# Reading a Nanobody Interface, One Trial at a Time

The target is the DUF3263 domain-containing protein from Rhodococcus.

Target sequence: MNAEERAMLELARIWAPYGGARPGDILVEFGISPAMFYARITRLLRTIAIRNMPLAERHLIQENAARYSVSPVSM

Starting nanobody, numbered sequentially along the chain: QVQLQESGGGVVGPGGSLRLACAFSGRFTRLVFMAWFRQTPGEERDFVAAISARNGGTSYGDFVEGRFTITRDNAKNTVNLQMNFLKPEDTADYYCAAVDRLSSYSFTMYWGQGTQVTVSS

Modelled complex:
Amino acid sequence: MNAEERAMLELARIWAPYGGARPGDILVEFGISPAMFYARITRLLRTIAIRNMPLAERHLIQENAARYSVSPVSM
Amino acid sequence: QVQLQESGGGVVGPGGSLRLACAFSGRFTRLVFMAWFRQTPGEERDFVAAISARNGGTSYGDFVEGRFTITRDNAKNTVNLQMNFLKPEDTADYYCAAVDRLSSYSFTMYWGQGTQVTVSS
Repeated sequence: MNAEERAMLELARIWAPYGGARPGDILVEFGISPAMFYARITRLLRTIAIRNMPLAERHLIQENAARYSVSPVSM
Repeated sequence: QVQLQESGGGVVGPGGSLRLACAFSGRFTRLVFMAWFRQTPGEERDFVAAISARNGGTSYGDFVEGRFTITRDNAKNTVNLQMNFLKPEDTADYYCAAVDRLSSYSFTMYWGQGTQVTVSS
């Protein structure tokens, strides 16, 4: 996990119990949309055994990801 | 080494107003946002309001319903929460928080000690 991915995960963890990272902060800190941010977070949670992340925290992050992710059906 | 100190809590009747202030000292590496949270005994902390350090954008918890306003005074190193139309359910300890980006790979969150707001008839 590279430095940017680590920082992204930390911001997501800070906001986990509070409805997710704010779009303005995501843009300033990482230059990406909330949907892209949370898509990358979701991939990180799948590809690495996060042994030091409590299950409840992981579920909160996944819930936030669902809230910020948009359906690709935009036609 | 960043320190946050809340003030302005107290007792008011329903429909009343209070203005909370949070003074911060020390140096942030790269401040991301400042925020207010609240907590009642035996409950998890609730998000009240946040203000972005970079663009001044604000966000509020759903229960706020337009009654509270977060503002930042850069000259005084303070963030304020104006609370209007207070209800008994707003009774809580109110905490100031700040998130600082310490490096390319880490953030940290600083908390104040809290200030009690009591809304009672």

Every structure and every binding outcome below is a computer prediction; nothing here has been measured in a laboratory.

## Trial 1: Val32 to Phe, Ser106 to Lys

In the starting design, the binder's Val32 (CDR1) rests against target Asp25 and Glu29, while Ser106 (CDR3) sits at the edge of Ala7 and Glu10. Which way does affinity for the target move with both mutations?

Sharply downward, by prediction, so the starting design remains the working design. The model finds no trustworthy placement for either new residue. Both side chains grow at once, and there may not be room for that.

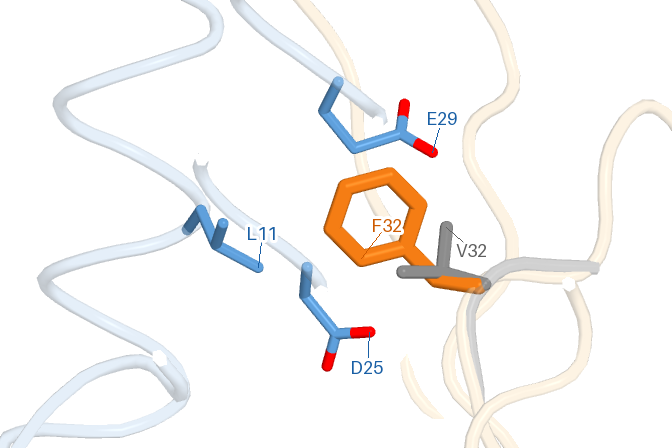
Val32 to Phe near target Leu11, Asp25 and Glu29, with the old side chain in gray, the new one in orange, the target's residues in blue, and the variant laid onto the earlier pose. The close-ups each come from a single predicted structure, whose polar contacts are dashed; the description keeps to bonds found in a majority of the models.

## Trial 2: Arg54 to Gly, Ser104 to Leu, Phe107 to Trp

Binder Arg54 (CDR2) lies on target Val28, and Ser104 (CDR3) only grazes Ala3, Glu4 and Ala7. Phe107 (CDR3) nestles among Ala7, Leu11, Ile14, Glu29 and Phe30, and its backbone hydrogen-bonds to Glu10. Suppose someone swaps in all three mutations. Is that an upgrade for binding?

No, a steep predicted downgrade, and the working design stands. No reliable pose emerges. Trp is larger than Phe and may be too big for so enclosed a spot, but the three changes can't be told apart.

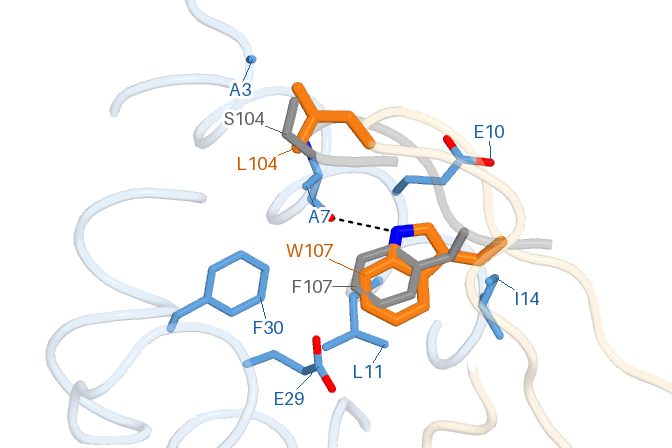
Phe107 to Trp and Ser104 to Leu, with target Ala3, Ala7, Glu10, Leu11, Ile14, Glu29 and Phe30.

## Trial 3: Val99 to Ala, Phe107 to Tyr, Met109 to Arg

All three positions are in CDR3. Val99 packs against target Ile14, Met109 just reaches the same residue, and Phe107 holds the contacts described above. A colleague thinks this variant binds more poorly than the working design. Is that right?

Yes, your colleague is right: predicted binding is far weaker, and the working design is kept. The new residues have no dependable placement. Together the mutations make the surface near Ile14 less greasy, which probably hurts.

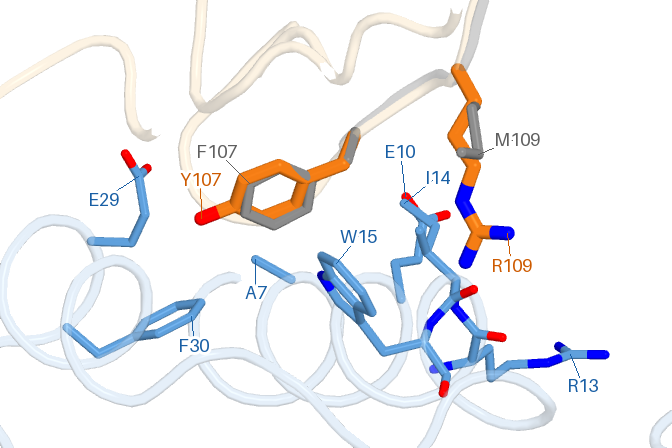
Phe107 to Tyr and Met109 to Arg, laid onto the earlier pose, with target Ala7, Glu10, Arg13, Ile14, Trp15, Glu29 and Phe30.

## Trial 4: Ser59 to Gly, Arg101 to Leu

Binder Ser59 (CDR2) brushes target Arg22. Arg101 (CDR3) forms a salt bridge with Glu29 and also hydrogen-bonds to that residue's backbone. Which direction does affinity take when both change?

Down, and by a lot, according to the prediction; the working design is unchanged. The pose can't be trusted, so new contacts can't be read. Leu carries no charge to answer Glu29, a likely part of the loss.

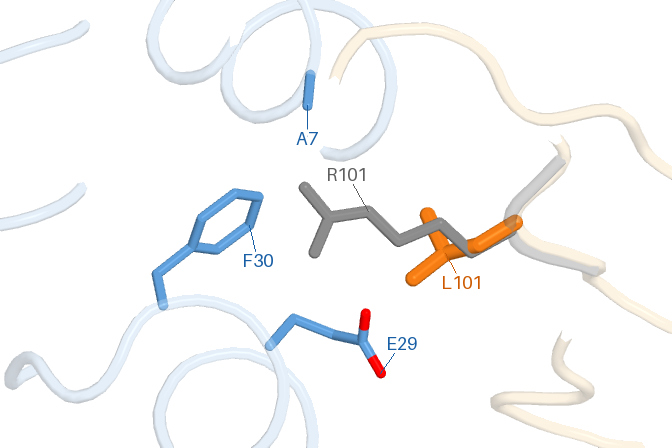
Arg101 to Leu, laid onto the earlier pose, with target Ala7, Glu29 and Phe30.

## Trial 5: Val32 to Phe, Phe33 to Ser

Both residues are in CDR1. Val32 touches target Asp25 and Glu29; Phe33 packs on Trp15 and Asp25. Would this pair be an upgrade?

Yes, a predicted upgrade, and this variant becomes the working design. Phe32 keeps its two contacts and adds Leu11, while Ser33 hydrogen-bonds to Asp25. Some contacts disappear, including the backbone hydrogen bond from Phe107 to Glu10. A small polar residue plausibly suits charged Asp25 better than a greasy ring does, though the pair shares the credit.

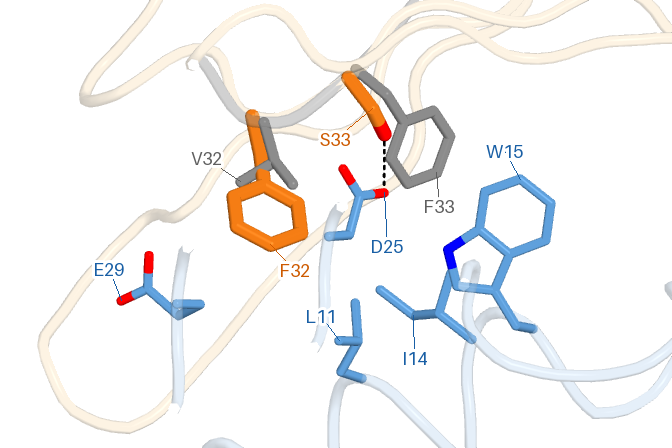
Val32 to Phe and Phe33 to Ser, with target Leu11, Ile14, Trp15, Asp25 and Glu29.

## Trial 6: Ser33 to Gly, Ser59 to Asp

Ser33 now holds its hydrogen bond to target Asp25, and Ser59 still only skims Arg22. Is it true, as a colleague suspects, that this double variant binds more poorly than the working design?

It is, and the predicted drop is large; the working design stays. Asp59 does pack on Arg22, but Gly33 has no steady contact with the target, and Arg101 no longer packs on Glu29. Gly has no side chain with which to replace the lost hydrogen bond, which may outweigh the gain.

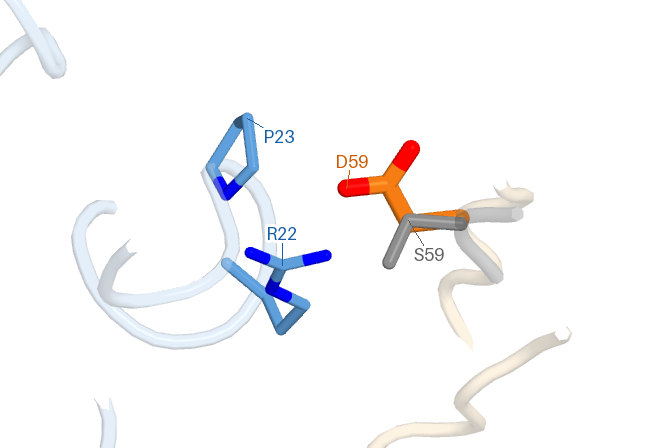
Ser59 to Asp, with target Arg22 and Pro23.

## Trial 7: Ala50 to Asn

Binder Ala50 (CDR2) packs against target Arg22. Where does affinity go when Asn takes its place?

Downward, the model predicts, though less drastically than in the trials with large losses. The working design holds. Asn50 keeps Arg22 and even gains a hydrogen bond to Asp25, so the contacts don't explain the result.

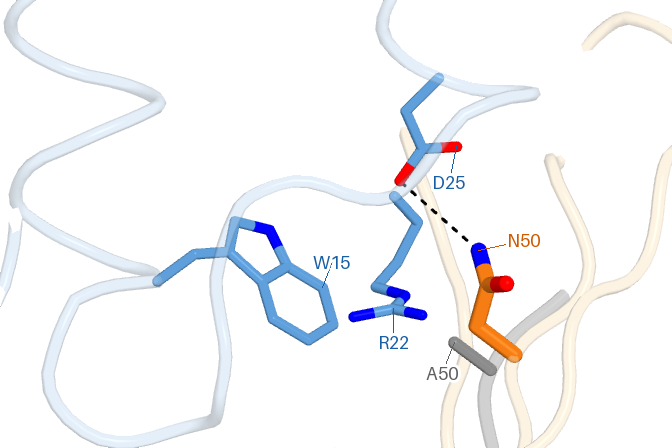
Ala50 to Asn, with target Trp15, Arg22 and Asp25.

## Trial 8: Arg30 to Pro, Tyr105 to Ser

Arg30 (CDR1) makes a salt bridge with target Glu29, and Tyr105 (CDR3) packs on Ala3 and Arg6. Suppose both are replaced. Does binding improve?

No, it is predicted to become far worse, and the working design carries on. No credible pose is found. The pair removes both a positive charge facing Glu29 and an aromatic ring, and either loss could matter.

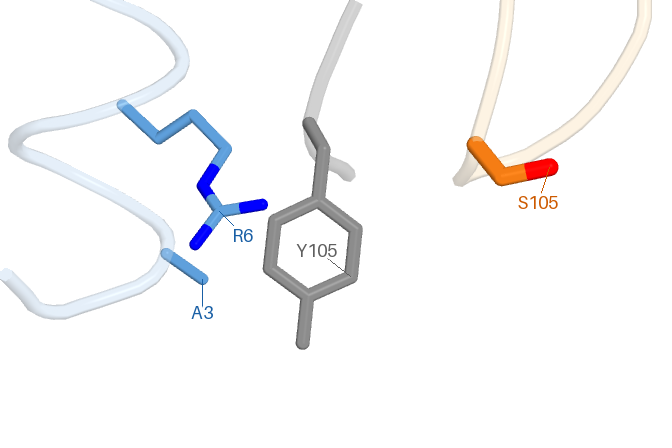
Tyr105 to Ser, laid onto the earlier pose, with target Ala3 and Arg6.

## Trial 9: Ser52 to Arg, Ser59 to Trp, Val99 to Met

Ser52 (CDR2) hydrogen-bonds to target Asp25, Ser59 lies at the fringe of Arg22, and Val99 now packs on Trp15. Does this triple variant bind less well than the working design, as a colleague believes?

Yes, the colleague's view matches the prediction, by a wide margin. The working design is retained. The model can't settle the new residues. All three are larger than the ones they replace, so crowding is a reasonable suspicion.

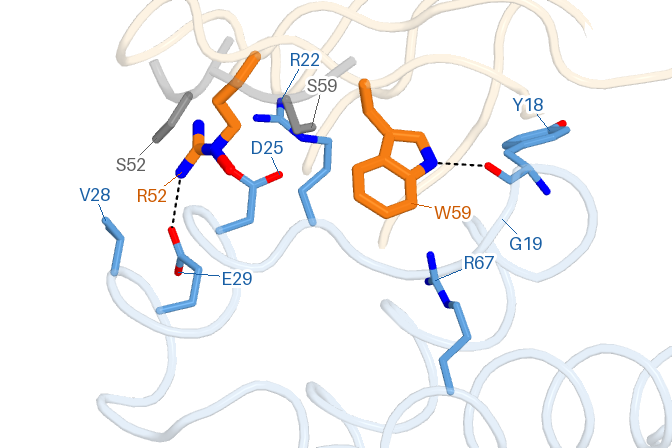
Ser59 to Trp and Ser52 to Arg, with target Tyr18, Gly19, Arg22, Asp25, Val28, Glu29 and Arg67.

## Trial 10: Ser59 to Gly, Phe107 to Ile

Ser59 has its marginal contact with target Arg22, while Phe107 currently packs on Ala7, Glu10 and Leu11. Which way does affinity move with this pair?

Far downward, by prediction, leaving the working design in place. Again there is no pose to rely on. Ile is greasy but lacks Phe's flat aromatic ring, which may be what this site misses.

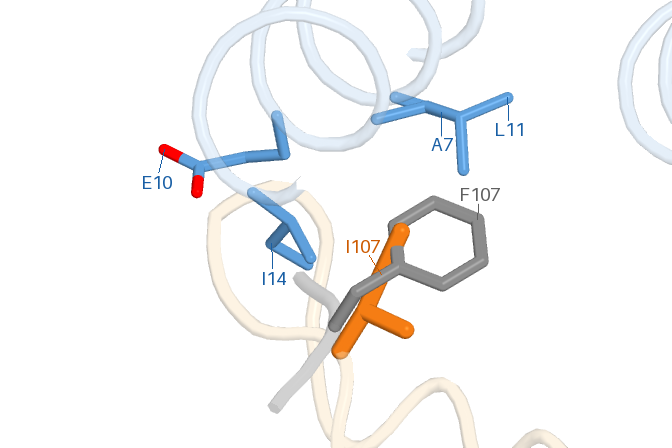
Phe107 to Ile, with target Ala7, Glu10, Leu11 and Ile14.

## Trial 11: Thr29 to Ser, Ala50 to Asn, Val99 to Met

Thr29 (CDR1) has no steady contact with the target, Ala50 packs on Arg22, and Val99 packs on Trp15. Would the three together be an upgrade?

Yes, binding is predicted to improve, and this becomes the working design. Asn50 keeps Arg22 and hydrogen-bonds to Asp25, Met99 packs on Ile14, and Phe107 regains Glu29 and Phe30. Longer, greasy Met may suit Ile14. Since Asn50 alone fared worse earlier, the gain seems to depend on its companions, but which one is unclear.

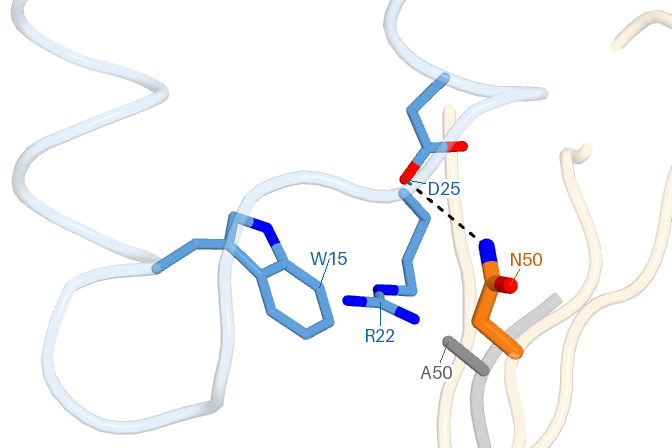
Ala50 to Asn, with target Trp15, Arg22 and Asp25.

## Trial 12: Arg54 to Asn

Binder Arg54 lies against target Val28. A colleague expects the Asn variant to bind more poorly than the working design. Do you agree?

The prediction doesn't: it has the variant binding more strongly, so Asn54 joins the working design. Asn54 barely meets Val28, so the gain doesn't come from added contact. Perhaps a long charged side chain was simply poorly matched to greasy Val28.

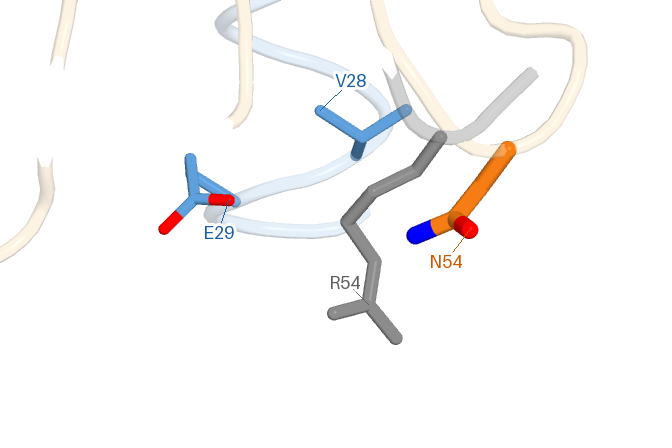
Arg54 to Asn, with target Val28 and Glu29.

## Trial 13: Tyr105 to Asp

Tyr105 packs on target Ala3 and Arg6. In which direction does a change to Asp push affinity?

Strongly downward, the model predicts, and the working design is untouched. Asp105 finds no steady partner, and the whole pose shifts: Phe32 loses Asp25 and Glu29, and Asn50 loses its hydrogen bond to Asp25. A small charged residue can't replace the broad aromatic surface of Tyr, a likely cause.

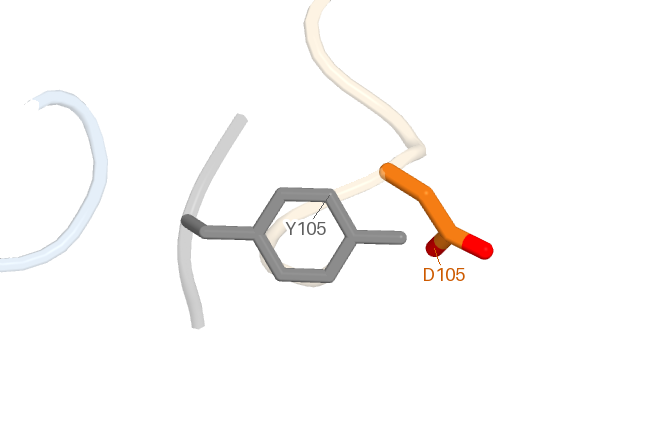
Tyr105 to Asp, with the old binder laid onto the new pose and no target residue close enough to be drawn.

## Trial 14: Ala53 to Val, Arg101 to Ser, Tyr105 to Asp

Ala53 (CDR2) scarcely reaches target Val28, Arg101 has its salt bridge with Glu29, and Tyr105 packs on Ala3 and Arg6. Suppose all three change. Better binding?

No, much worse by prediction, and the working design persists. Asp105 does form a salt bridge with Arg6 this time, but Ser101 makes no steady contact. Losing the charge pairing with Glu29 probably contributes, alongside the loss of Tyr105.

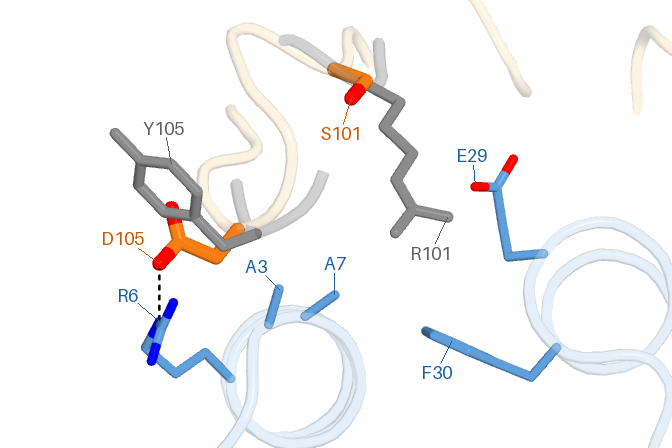
Tyr105 to Asp and Arg101 to Ser, with target Ala3, Arg6, Ala7, Glu29 and Phe30.

## Trial 15: Ser33 to Arg

Ser33 hydrogen-bonds to target Asp25, which is negatively charged. Does positively charged Arg here bind more poorly than the working design, as a colleague claims?

The colleague is right, according to the prediction, and the gap is large. The working design remains. No firm pose appears. Opposite charges should attract, so the likelier problem is Arg's size.

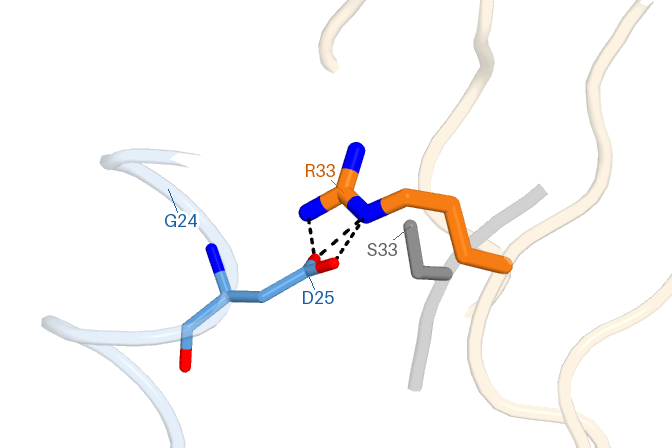
Ser33 to Arg, with target Gly24 and Asp25.

## Trial 16: Arg30 to Lys

Arg30 forms a salt bridge with target Glu29. How does affinity respond to Lys?

It hardly moves: predicted binding is about the same, and the working design keeps Arg30. Lys30 also forms a salt bridge with Glu29, as its matching positive charge would suggest.

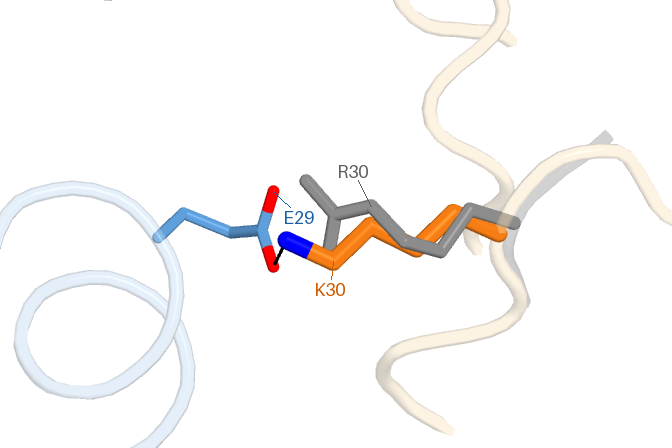
Arg30 to Lys, with target Glu29.

## Trial 17: Ser52 to Asp, Phe107 to Tyr

Ser52 packs on target Gly24 and hydrogen-bonds to both the side chain and backbone of Asp25. Phe107 packs on Ala7, Glu10, Leu11, Glu29 and Phe30. Is this pair an upgrade?

No, a severe downgrade by prediction, and the working design stays put. Tyr107 gains a hydrogen bond to Glu29, but loses Phe30. Asp52 places a negative charge close to Asp25, and that repulsion is a plausible reason.

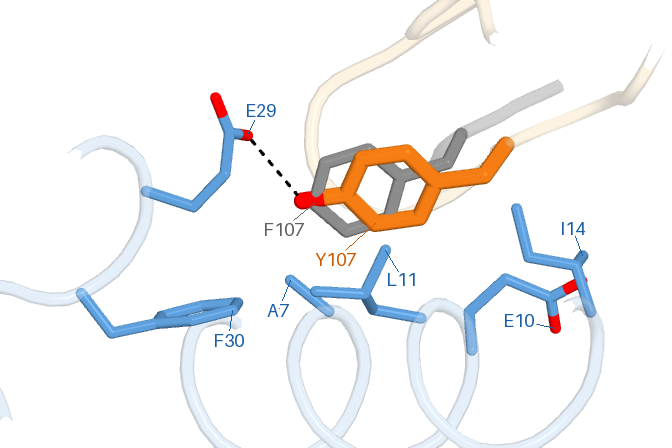
Phe107 to Tyr, with target Ala7, Glu10, Leu11, Ile14, Glu29 and Phe30.

## Trial 18: Ser59 to Gly

Ser59 lightly touches target Arg22 and Pro23. Is the Gly variant a poorer binder than the working design, as a colleague thinks?

No, the two are predicted to be comparable, and the working design keeps Ser59. Gly59 makes no steady contact, but there was little to lose. This also casts more suspicion on the partners of the same mutation earlier, Arg101 to Leu and Phe107 to Ile, although the surrounding design was different then.

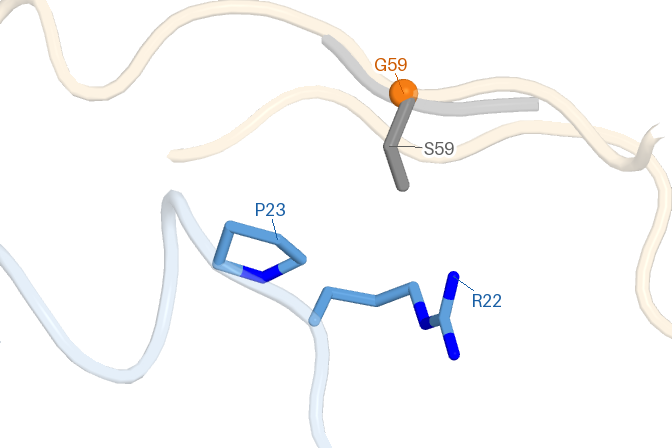
Ser59 to Gly, with target Arg22 and Pro23.

## The final design

The best design is the one reached in trial 12. It carries Thr29 to Ser, Val32 to Phe, Phe33 to Ser, Ala50 to Asn, Arg54 to Asn and Val99 to Met, and is predicted to bind far better than the start.

Final nanobody sequence: QVQLQESGGGVVGPGGSLRLACAFSGRFSRLFSMAWFRQTPGEERDFVANISANNGGTSYGDFVEGRFTITRDNAKNTVNLQMNFLKPEDTADYYCAAMDRLSSYSFTMYWGQGTQVTVSS

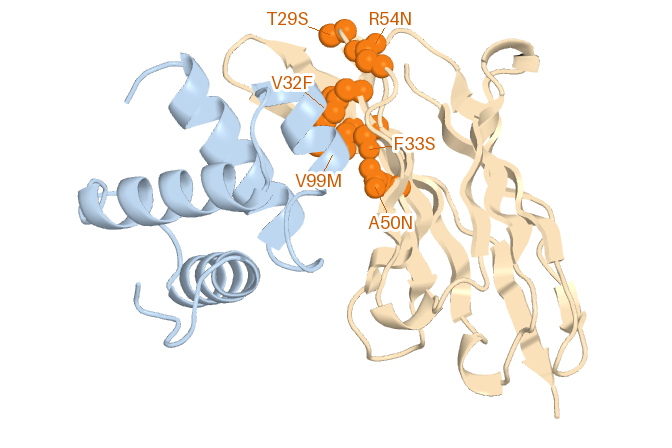
The whole final complex, with the target in pale blue, the binder in pale orange, and the side chains that differ from the start as orange spheres.

## What this target wants from a binder

The predictions favor a positive charge facing target Glu29. At position 30, Arg and Lys serve equally well; at 101, Arg is worth keeping, since both variants without it fall far behind, though always alongside other mutations.

Near Asp25, they favor small polar residues. Ser33 does well where Arg fails, and Gly fails in a pair. Ser52 is best left alone: Asp and Arg there both appear in losing combinations. Asn50 helps only in company.

Aromatic side chains anchor the rest. Tyr105 packs on Ala3 and Arg6, and Asp is a poor substitute even on its own. Phe107 sits among Ala7, Leu11 and Phe30; Trp, Tyr and Ile all lose there, but never as single changes. Phe32 works once position 33 is small, and Met99 accompanies a gain in one set and a loss in another.

At the rim, demands are looser: position 59 tolerates Gly, and 54 prefers Asn to Arg. What to avoid, then, is negative charge beside Asp25, bulk at position 33, and the loss of Tyr105.